The target is a small cyanobacterial protein containing a DUF4160 domain, and the binder is a nanobody.

Target sequence: MVTVFKQDGLSFRVFPNDHLPSHVHVFKAGGEARIEIAGKDGKAHAITNNGLNRKDLAKAVALVQENQALLLQKWSEYHGEIH

Starting nanobody: QVQLQESGGGLVQAGGSLRLSCAASGSTSRFLVVGWYRQAPGKLRELVAAISSSGSTHYADSVKGRFTISRDNAKNTVYLQMNSLKAEDTAVYYCNAIEFVEGRFLFYWGQGTQVTVSS

Co-folded model of the target and the binder:
Amino acid sequence: MVTVFKQDGLSFRVFPNDHLPSHVHVFKAGGEARIEIAGKDGKAHAITNNGLNRKDLAKAVALVQENQALLLQKWSEYHGEIH
Amino acid sequence: QVQLQESGGGLVQAGGSLRLSCAASGSTSRFLVVGWYRQAPGKLRELVAAISSSGSTHYADSVKGRFTISRDNAKNTVYLQMNSLKAEDTAVYYCNAIEFVEGRFLFYWGQGTQVTVSS
């Protein structure tokens, strides 16, 4: 697992051996959401939410969208076998 | 299939500028992300900059404010404008693209272009 970045109390982490679709785990204060980094429309979407409030979830999705290029590259380093 | 070709590398004095190009043989609008990596001798390859299909950009801390990535889908080309170059920017620069097609990620790499910054 690698923490790609942190912002506003949210921690954005990529895990090895995760399932498709490409996603990031976002943690805050014991809560966790999984956010698809780029869906069919090229936009970030929440997959699951376990304990983030509505404001934090919306912020997490927005931050994934804003940092999509970084998150996709980091996700691909685990899952695409880049050499 | 799609091939990536880097160009624009070369020798430049510290403080100078170079513009790298990554030309794709197919449509760049299909890429989820295009990135520039660099590798100096004896060092691990590192992500320098990336741009997503939505226009989201990322830069390594070491190049923020000096490098700019941009995308011209009409020309199927991604650019890396490198300003205020330093000796530590000396490396082979590689273009990388990621496409998601039919449930699979497809990865494309260029052959690399050498950038050498002299003092």

The site comprises a helical stretch of the target from Q65 to H79, the tail from G80 to H83, and loop residues L20, S22 and G42. Both chains are numbered sequentially, without an antibody numbering scheme. All structures here are computed, and each mutation's effect is inferred from a model's assessment of the interface, not measured. Every mutation is in the nanobody, and each variant is built on the best design so far, the parent. The model cannot place the first parent with confidence, so its residues have no known contacts.

What happens if V33H in CDR1 and A50R in CDR2 replace two small, nonpolar side chains with larger, polar ones? Predicted affinity is lower. The placement stays uncertain, leaving no contacts to explain why.

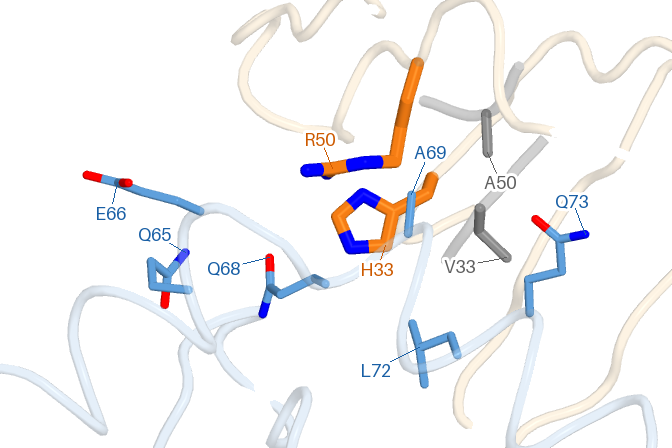
V33H and A50R near target A69, L72 and Q73, with old side chains in gray, new ones in orange and target residues in blue. In every panel, a dashed line is a polar contact in that particular model; the description keeps to bonds found in a majority of the models.

How does the nanobody respond to S52I in CDR2, which removes a hydroxyl, and F107Y in CDR3, which adds one? It is less likely to bind, by the model. Without a reliable pose, we cannot separate the two effects.

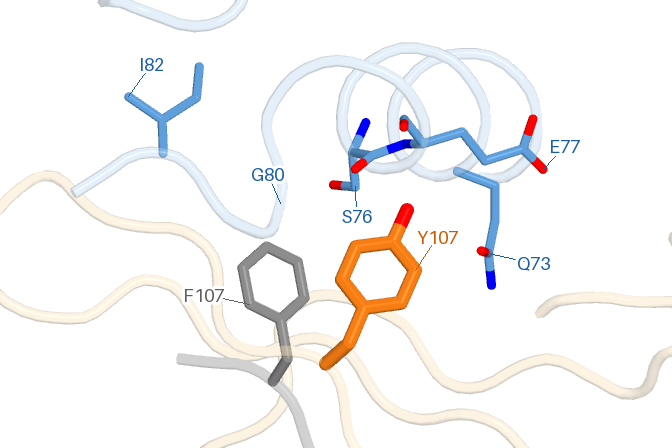
F107Y with target S76, E77 and I82.

What about G35D, which puts an acid in CDR1, together with I98V, which shortens a CDR3 side chain? The pair is predicted to destabilize the complex. Position 35 usually lies within the nanobody's sheet, where a charge could be awkward, but no dependable structure supports that guess.

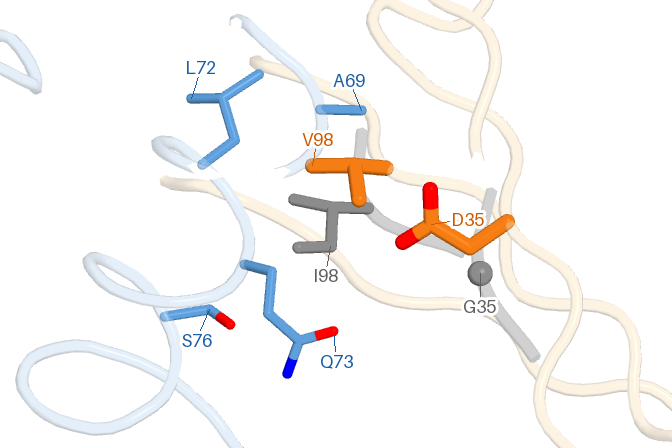
I98V and G35D with target L72, Q73 and S76.

What if CDR3 trades an amide for a hydrocarbon with N96I, and a ring for an acid with F105D? Predicted affinity falls. The binding mode remains unresolved, and so does the cause.

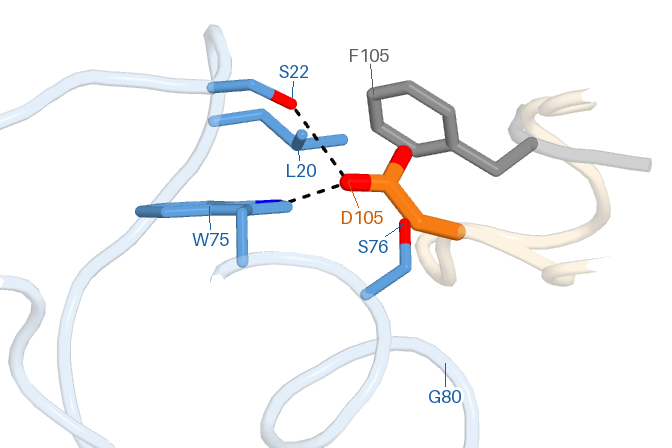
F105D with target L20, S22 and W75.

What comes of adding bulk through G35N in CDR1 and I51F in CDR2? By the model, binding becomes less likely. Either larger residue might crowd the nanobody's own fold, though we have no trustworthy pose to check.

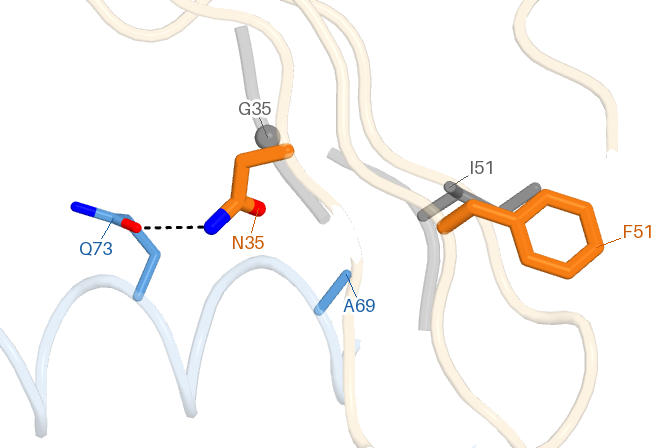
G35N and I51F with target A69 and Q73.

What if we bring a large ring into CDR2 with S52W and remove one from CDR3 with F107Q? This variant has lower predicted affinity, and again there is no settled interface to interpret.

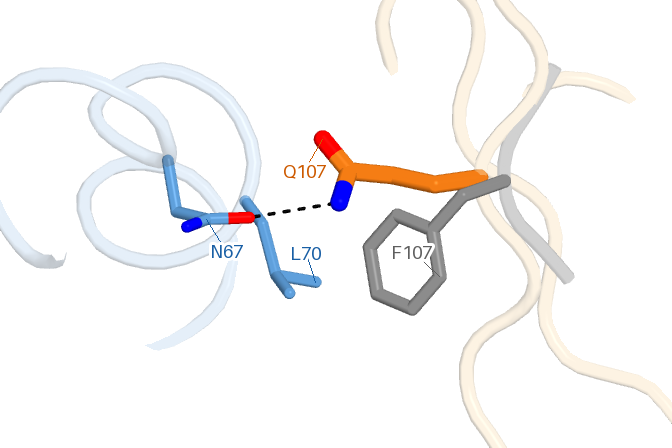
F107Q with target N67 and L70, the old binder overlaid on the new pose.

How do two amides fare in CDR2, S52Q and T57N? Predicted affinity is about the same, and we keep the starting parent. We do now see contacts: Q52 lies against target Q68 and A69 and hydrogen-bonds to the backbone at Q65, E66, Q68 and A69, while N57 makes no consistent contact. Hydrogen bonds alone evidently guarantee no gain.

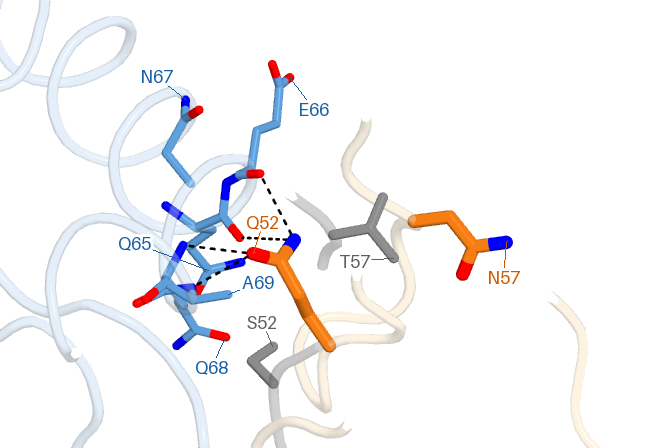
S52Q and T57N with target residues Q65 through A69.

What follows from I51S and H58Y, a smaller side chain and a larger ring in CDR2? They are predicted to stabilize the complex, and this variant becomes the parent. Y58 rests against target L70, whereas S51 only grazes A69. An aromatic face suits a leucine, making tyrosine the likelier contributor, although the two mutations are not tested apart.

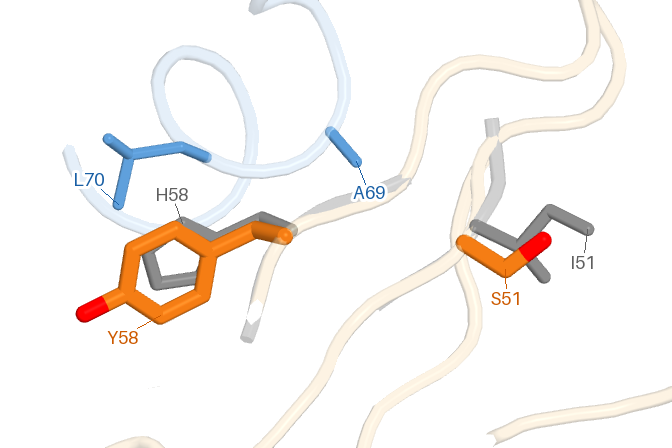
H58Y and I51S with target A69 and L70.

In this parent, nanobody Y58 covers target L70 and nanobody Y108 lies against target H83; what do Y58P and Y108R do? Predicted affinity drops sharply, and the model can no longer place the nanobody reliably. Both aromatic contacts are removed at once, and proline may also distort the CDR2 strand.

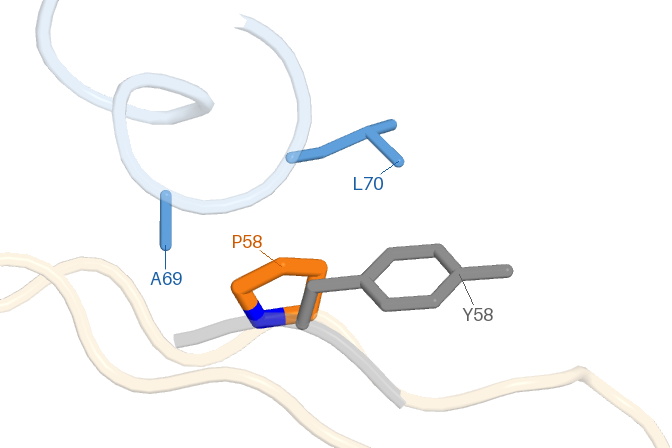
Y58P with target A69 and L70, the variant overlaid on the earlier design's pose.

Nanobody S52 hydrogen-bonds to target Q68 and touches A69, while nanobody N96 hydrogen-bonds to target Q73; what is the effect of S52T with N96Y? The variant is far less likely to bind, by the model, and has no dependable pose. Threonine keeps the hydroxyl but adds a branch, and tyrosine is much larger than asparagine. Either could disrupt a closely fitted hydrogen bond.

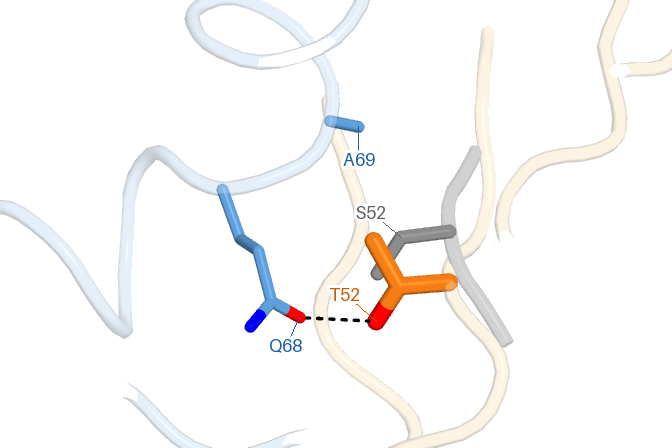
S52T with target Q68 and A69.

What about L32F, where leucine meets target L72, and S56N, where serine touches target Q68 and hydrogen-bonds to the backbone of E66, Q68 and A69? Together they are predicted to destabilize the complex. F32 reaches target A38 and G42 as well as L72, but N56 merely brushes the helix. Nanobody A50 and S52 lose their contacts with A69, and S52 its bond to Q68, although Y37 gains a bond to the backbone of target Q73 and I98 reaches L72. Loosening CDR2 probably costs more than the new contacts return.

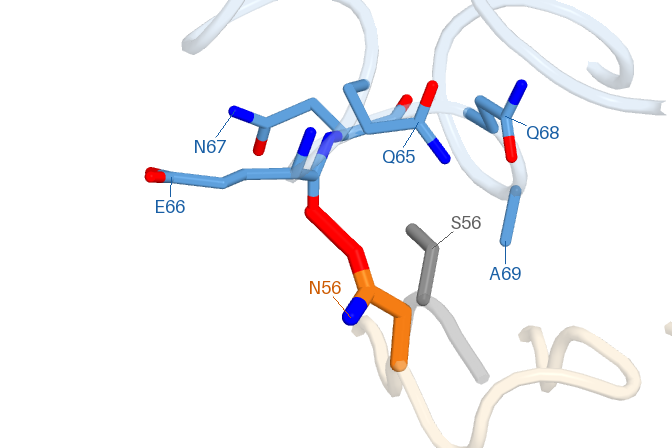
S56N with target residues Q65 through A69.

Nanobody A50 sits against target A69, and Y108 against target H83; how do A50Q and Y108H fare? Predicted affinity is much lower, and the pose becomes uncertain. Two facing alanines suggest little room for glutamine, which would also fit the earlier arginine result. Histidine's smaller, more polar ring at 108 may contribute too.

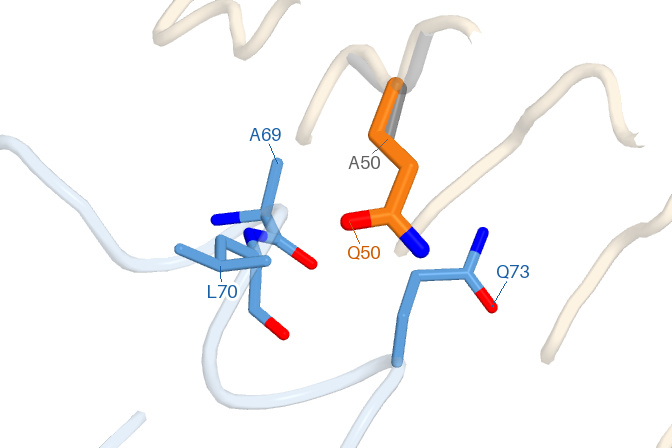
A50Q with target A69, L70 and Q73, the variant overlaid on the earlier design's pose.

What if S54F replaces a serine hydrogen-bonded to target Q68, while Y58I replaces the ring on target L70? Binding is less likely, by the model, and the placement is in doubt. Phenylalanine cannot make the serine's hydrogen bond, and isoleucine lacks tyrosine's flat face, so either loss could be responsible.

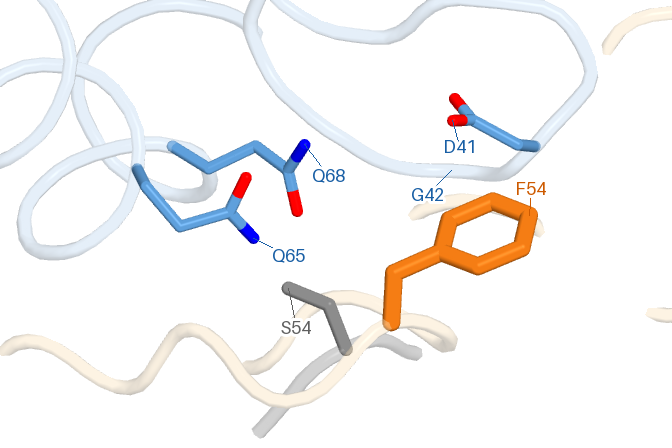
S54F with target G42, Q65 and Q68.

Nanobody F105 nestles among target L20, S22, L72 and W75, F107 touches S76, and both make backbone hydrogen bonds to the tail; what do F105Y and F107Y change? Predicted affinity is essentially unchanged, and the parent stays. Y105 keeps L20 and S22 and adds a hydrogen bond to S22, but loses L72, W75 and its backbone bond to E81. Y107 keeps its contacts and adds G80. Gains and losses appear to cancel.

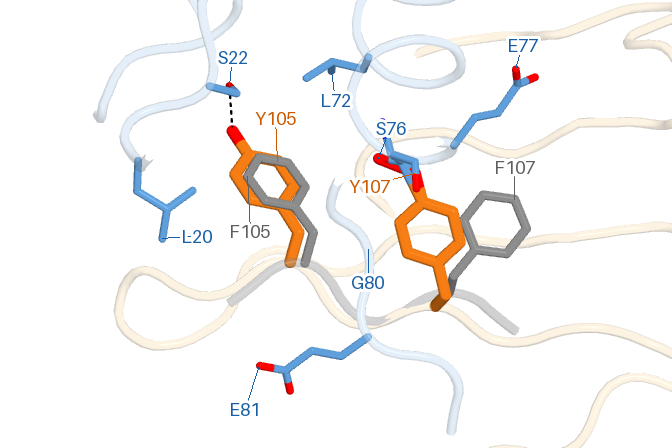
F107Y and F105Y with target L20, S22, L72, S76 and G80.

What happens with Y58L, at the contact with target L70, and L106Y, where leucine touches target H83? The pair is predicted to destabilize the complex greatly, and no clear pose survives. Proline, isoleucine and leucine at 58 have now each accompanied a loss of the pose. That suggests the ring matters, though each came with a second mutation.

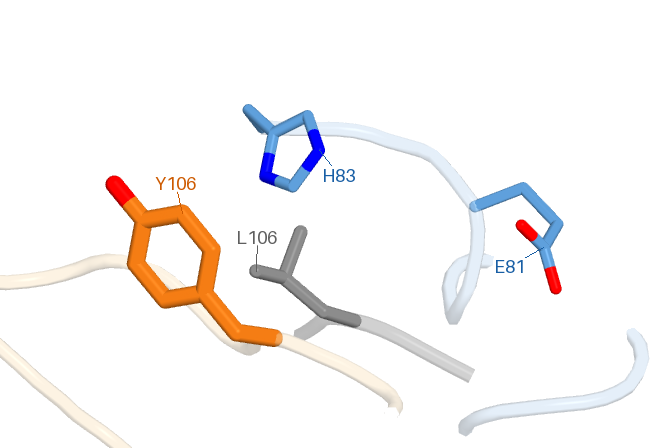
L106Y with target E81 and H83.

Consider nanobody S54, bonded to target Q68, and F107, which touches S76 and pairs its backbone with E81 and H83; what do S54N and F107M bring? Predicted affinity is much higher, and this is the new parent. N54 keeps the bond to Q68, lies against that residue and adds a hydrogen bond to the backbone of Q65. M107 preserves the phenylalanine's contacts. Nanobody S52, I98 and L106 also gain packing against target Q68, S76 and E81, respectively. The amide's longer reach and methionine's flexibility may both let the surfaces settle closer, but we cannot divide the credit.

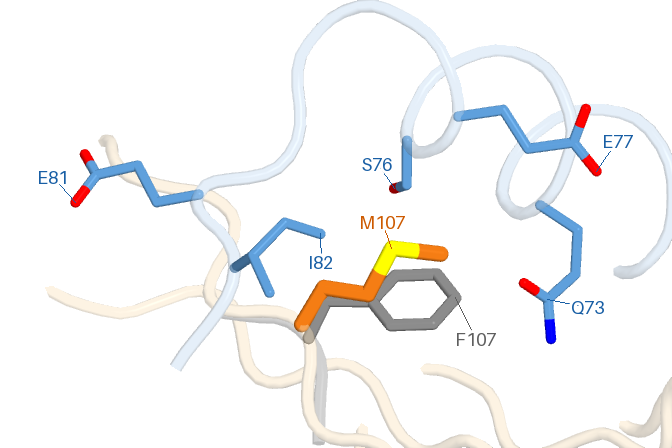
F107M with target S76, E77 and E81.

What if L32W enlarges the residue on target L72, while Y108A trims the one on target H83? By the model, this variant is much less likely to bind. Neither new residue holds a lasting contact, and nanobody S52 and N54 lose packing against target Q68, with S52 losing its hydrogen bond too. Tryptophan may be too bulky to seat, while alanine is probably too short to reach the tail.

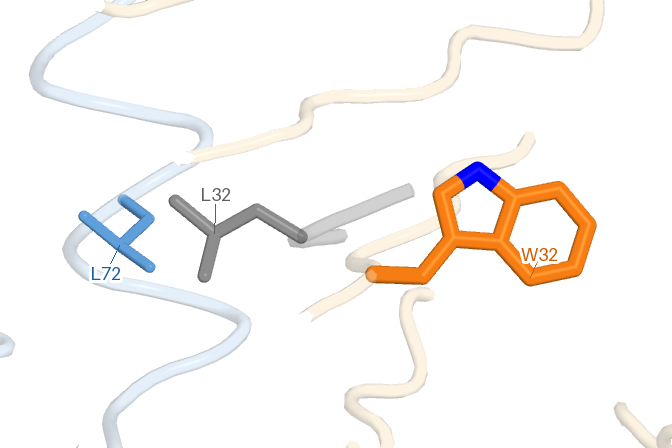
L32W with target L72.

Nanobody G103 just skims target L20, and L106 now lies against E81 and H83; what is the result of G103R with L106Y? Predicted affinity is lower. R103 still scarcely reaches L20, and Y106 keeps the leucine's partners. Nanobody F100 gains contact with L20, while R104 loses its packing against target E81. That loss could matter, but the contacts offer no clear explanation.

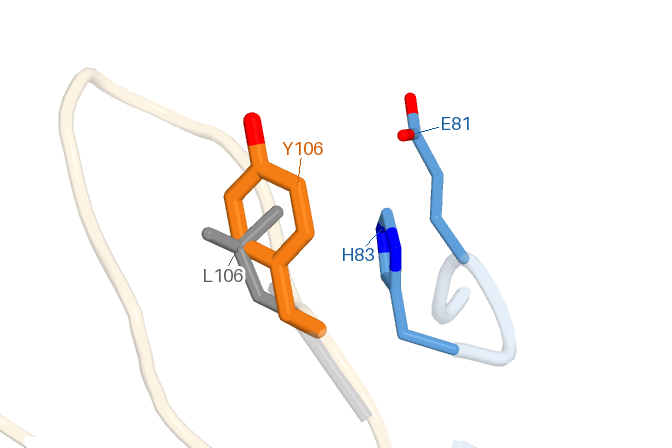
L106Y with target E81 and H83.

How about I98V, where isoleucine touches target Q73 and S76, paired with G103N beside target L20? The variant is more likely to bind, by the model, and replaces the parent. V98 gives up Q73 but keeps S76. N103 and F100 now both meet L20, and M107 extends to target E77, suggesting that CDR3 seats more snugly. I98V also appeared in an early variant with lower predicted affinity, so either its partner there, G35D, was responsible or its effect depends on context.

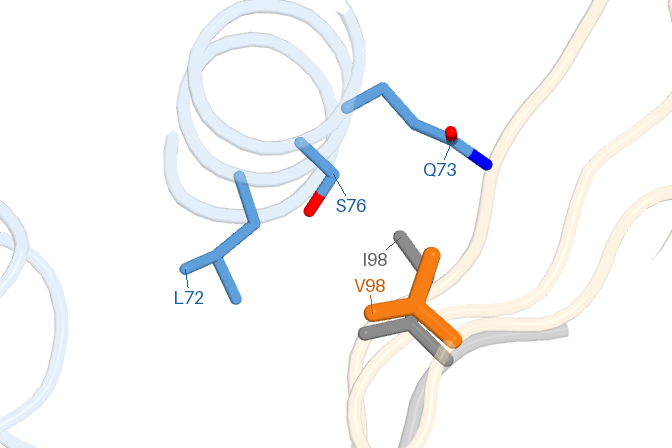
I98V with target L72, Q73 and S76.

This last variant is the best overall, carrying I51S, S54N, H58Y, I98V, G103N and F107M. Its predicted affinity is far higher than the starting design's, and the model is confident of its interface.

Final nanobody: QVQLQESGGGLVQAGGSLRLSCAASGSTSRFLVVGWYRQAPGKLRELVAASSSNGSTYYADSVKGRFTISRDNAKNTVYLQMNSLKAEDTAVYYCNAVEFVENRFLMYWGQGTQVTVSS

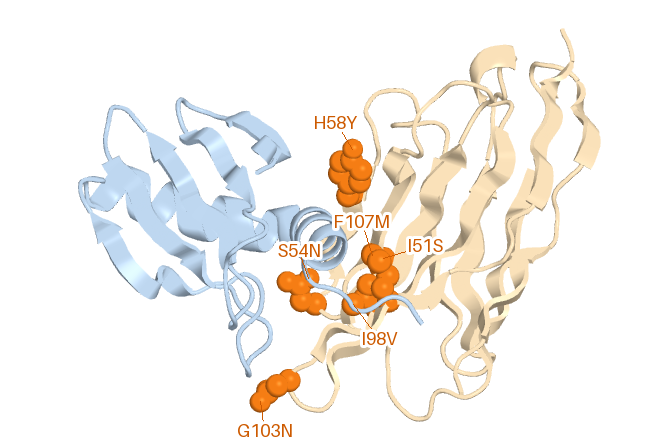
The final complex, with the target in pale blue, the binder in pale orange and side chains that differ from the start as orange spheres.

So what does this target want? With mutations tested in pairs, the lessons for single positions remain inferences. Around target Q68 and A69, the predictions favor compact polar residues, the nanobody's S52, N54 and S56, beside a small A50. They favor tyrosine at 58 over target L70, and modest hydrophobic residues, L32 and V33, against target L72. Nanobody N96 and framework Y37 supply hydrogen bonds to target Q73, with Y37 also bonding to E77.

In CDR3, the predictions favor an aromatic residue at 105 by target L20 and S22, with F100 and N103 also meeting L20, and nonpolar V98 and M107 against target S76. The nanobody's backbone at 105 and 107 pairs with the target's tail, R104 forms a salt bridge with E81, and L106, Y108 and framework W109 cover E81 through H83. The predictions argue against extra bulk at 32, 50, 56, 96 or 106, against losing hydrogen-bonding groups at 52 or 54, and against giving up the tyrosines at 58 and 108.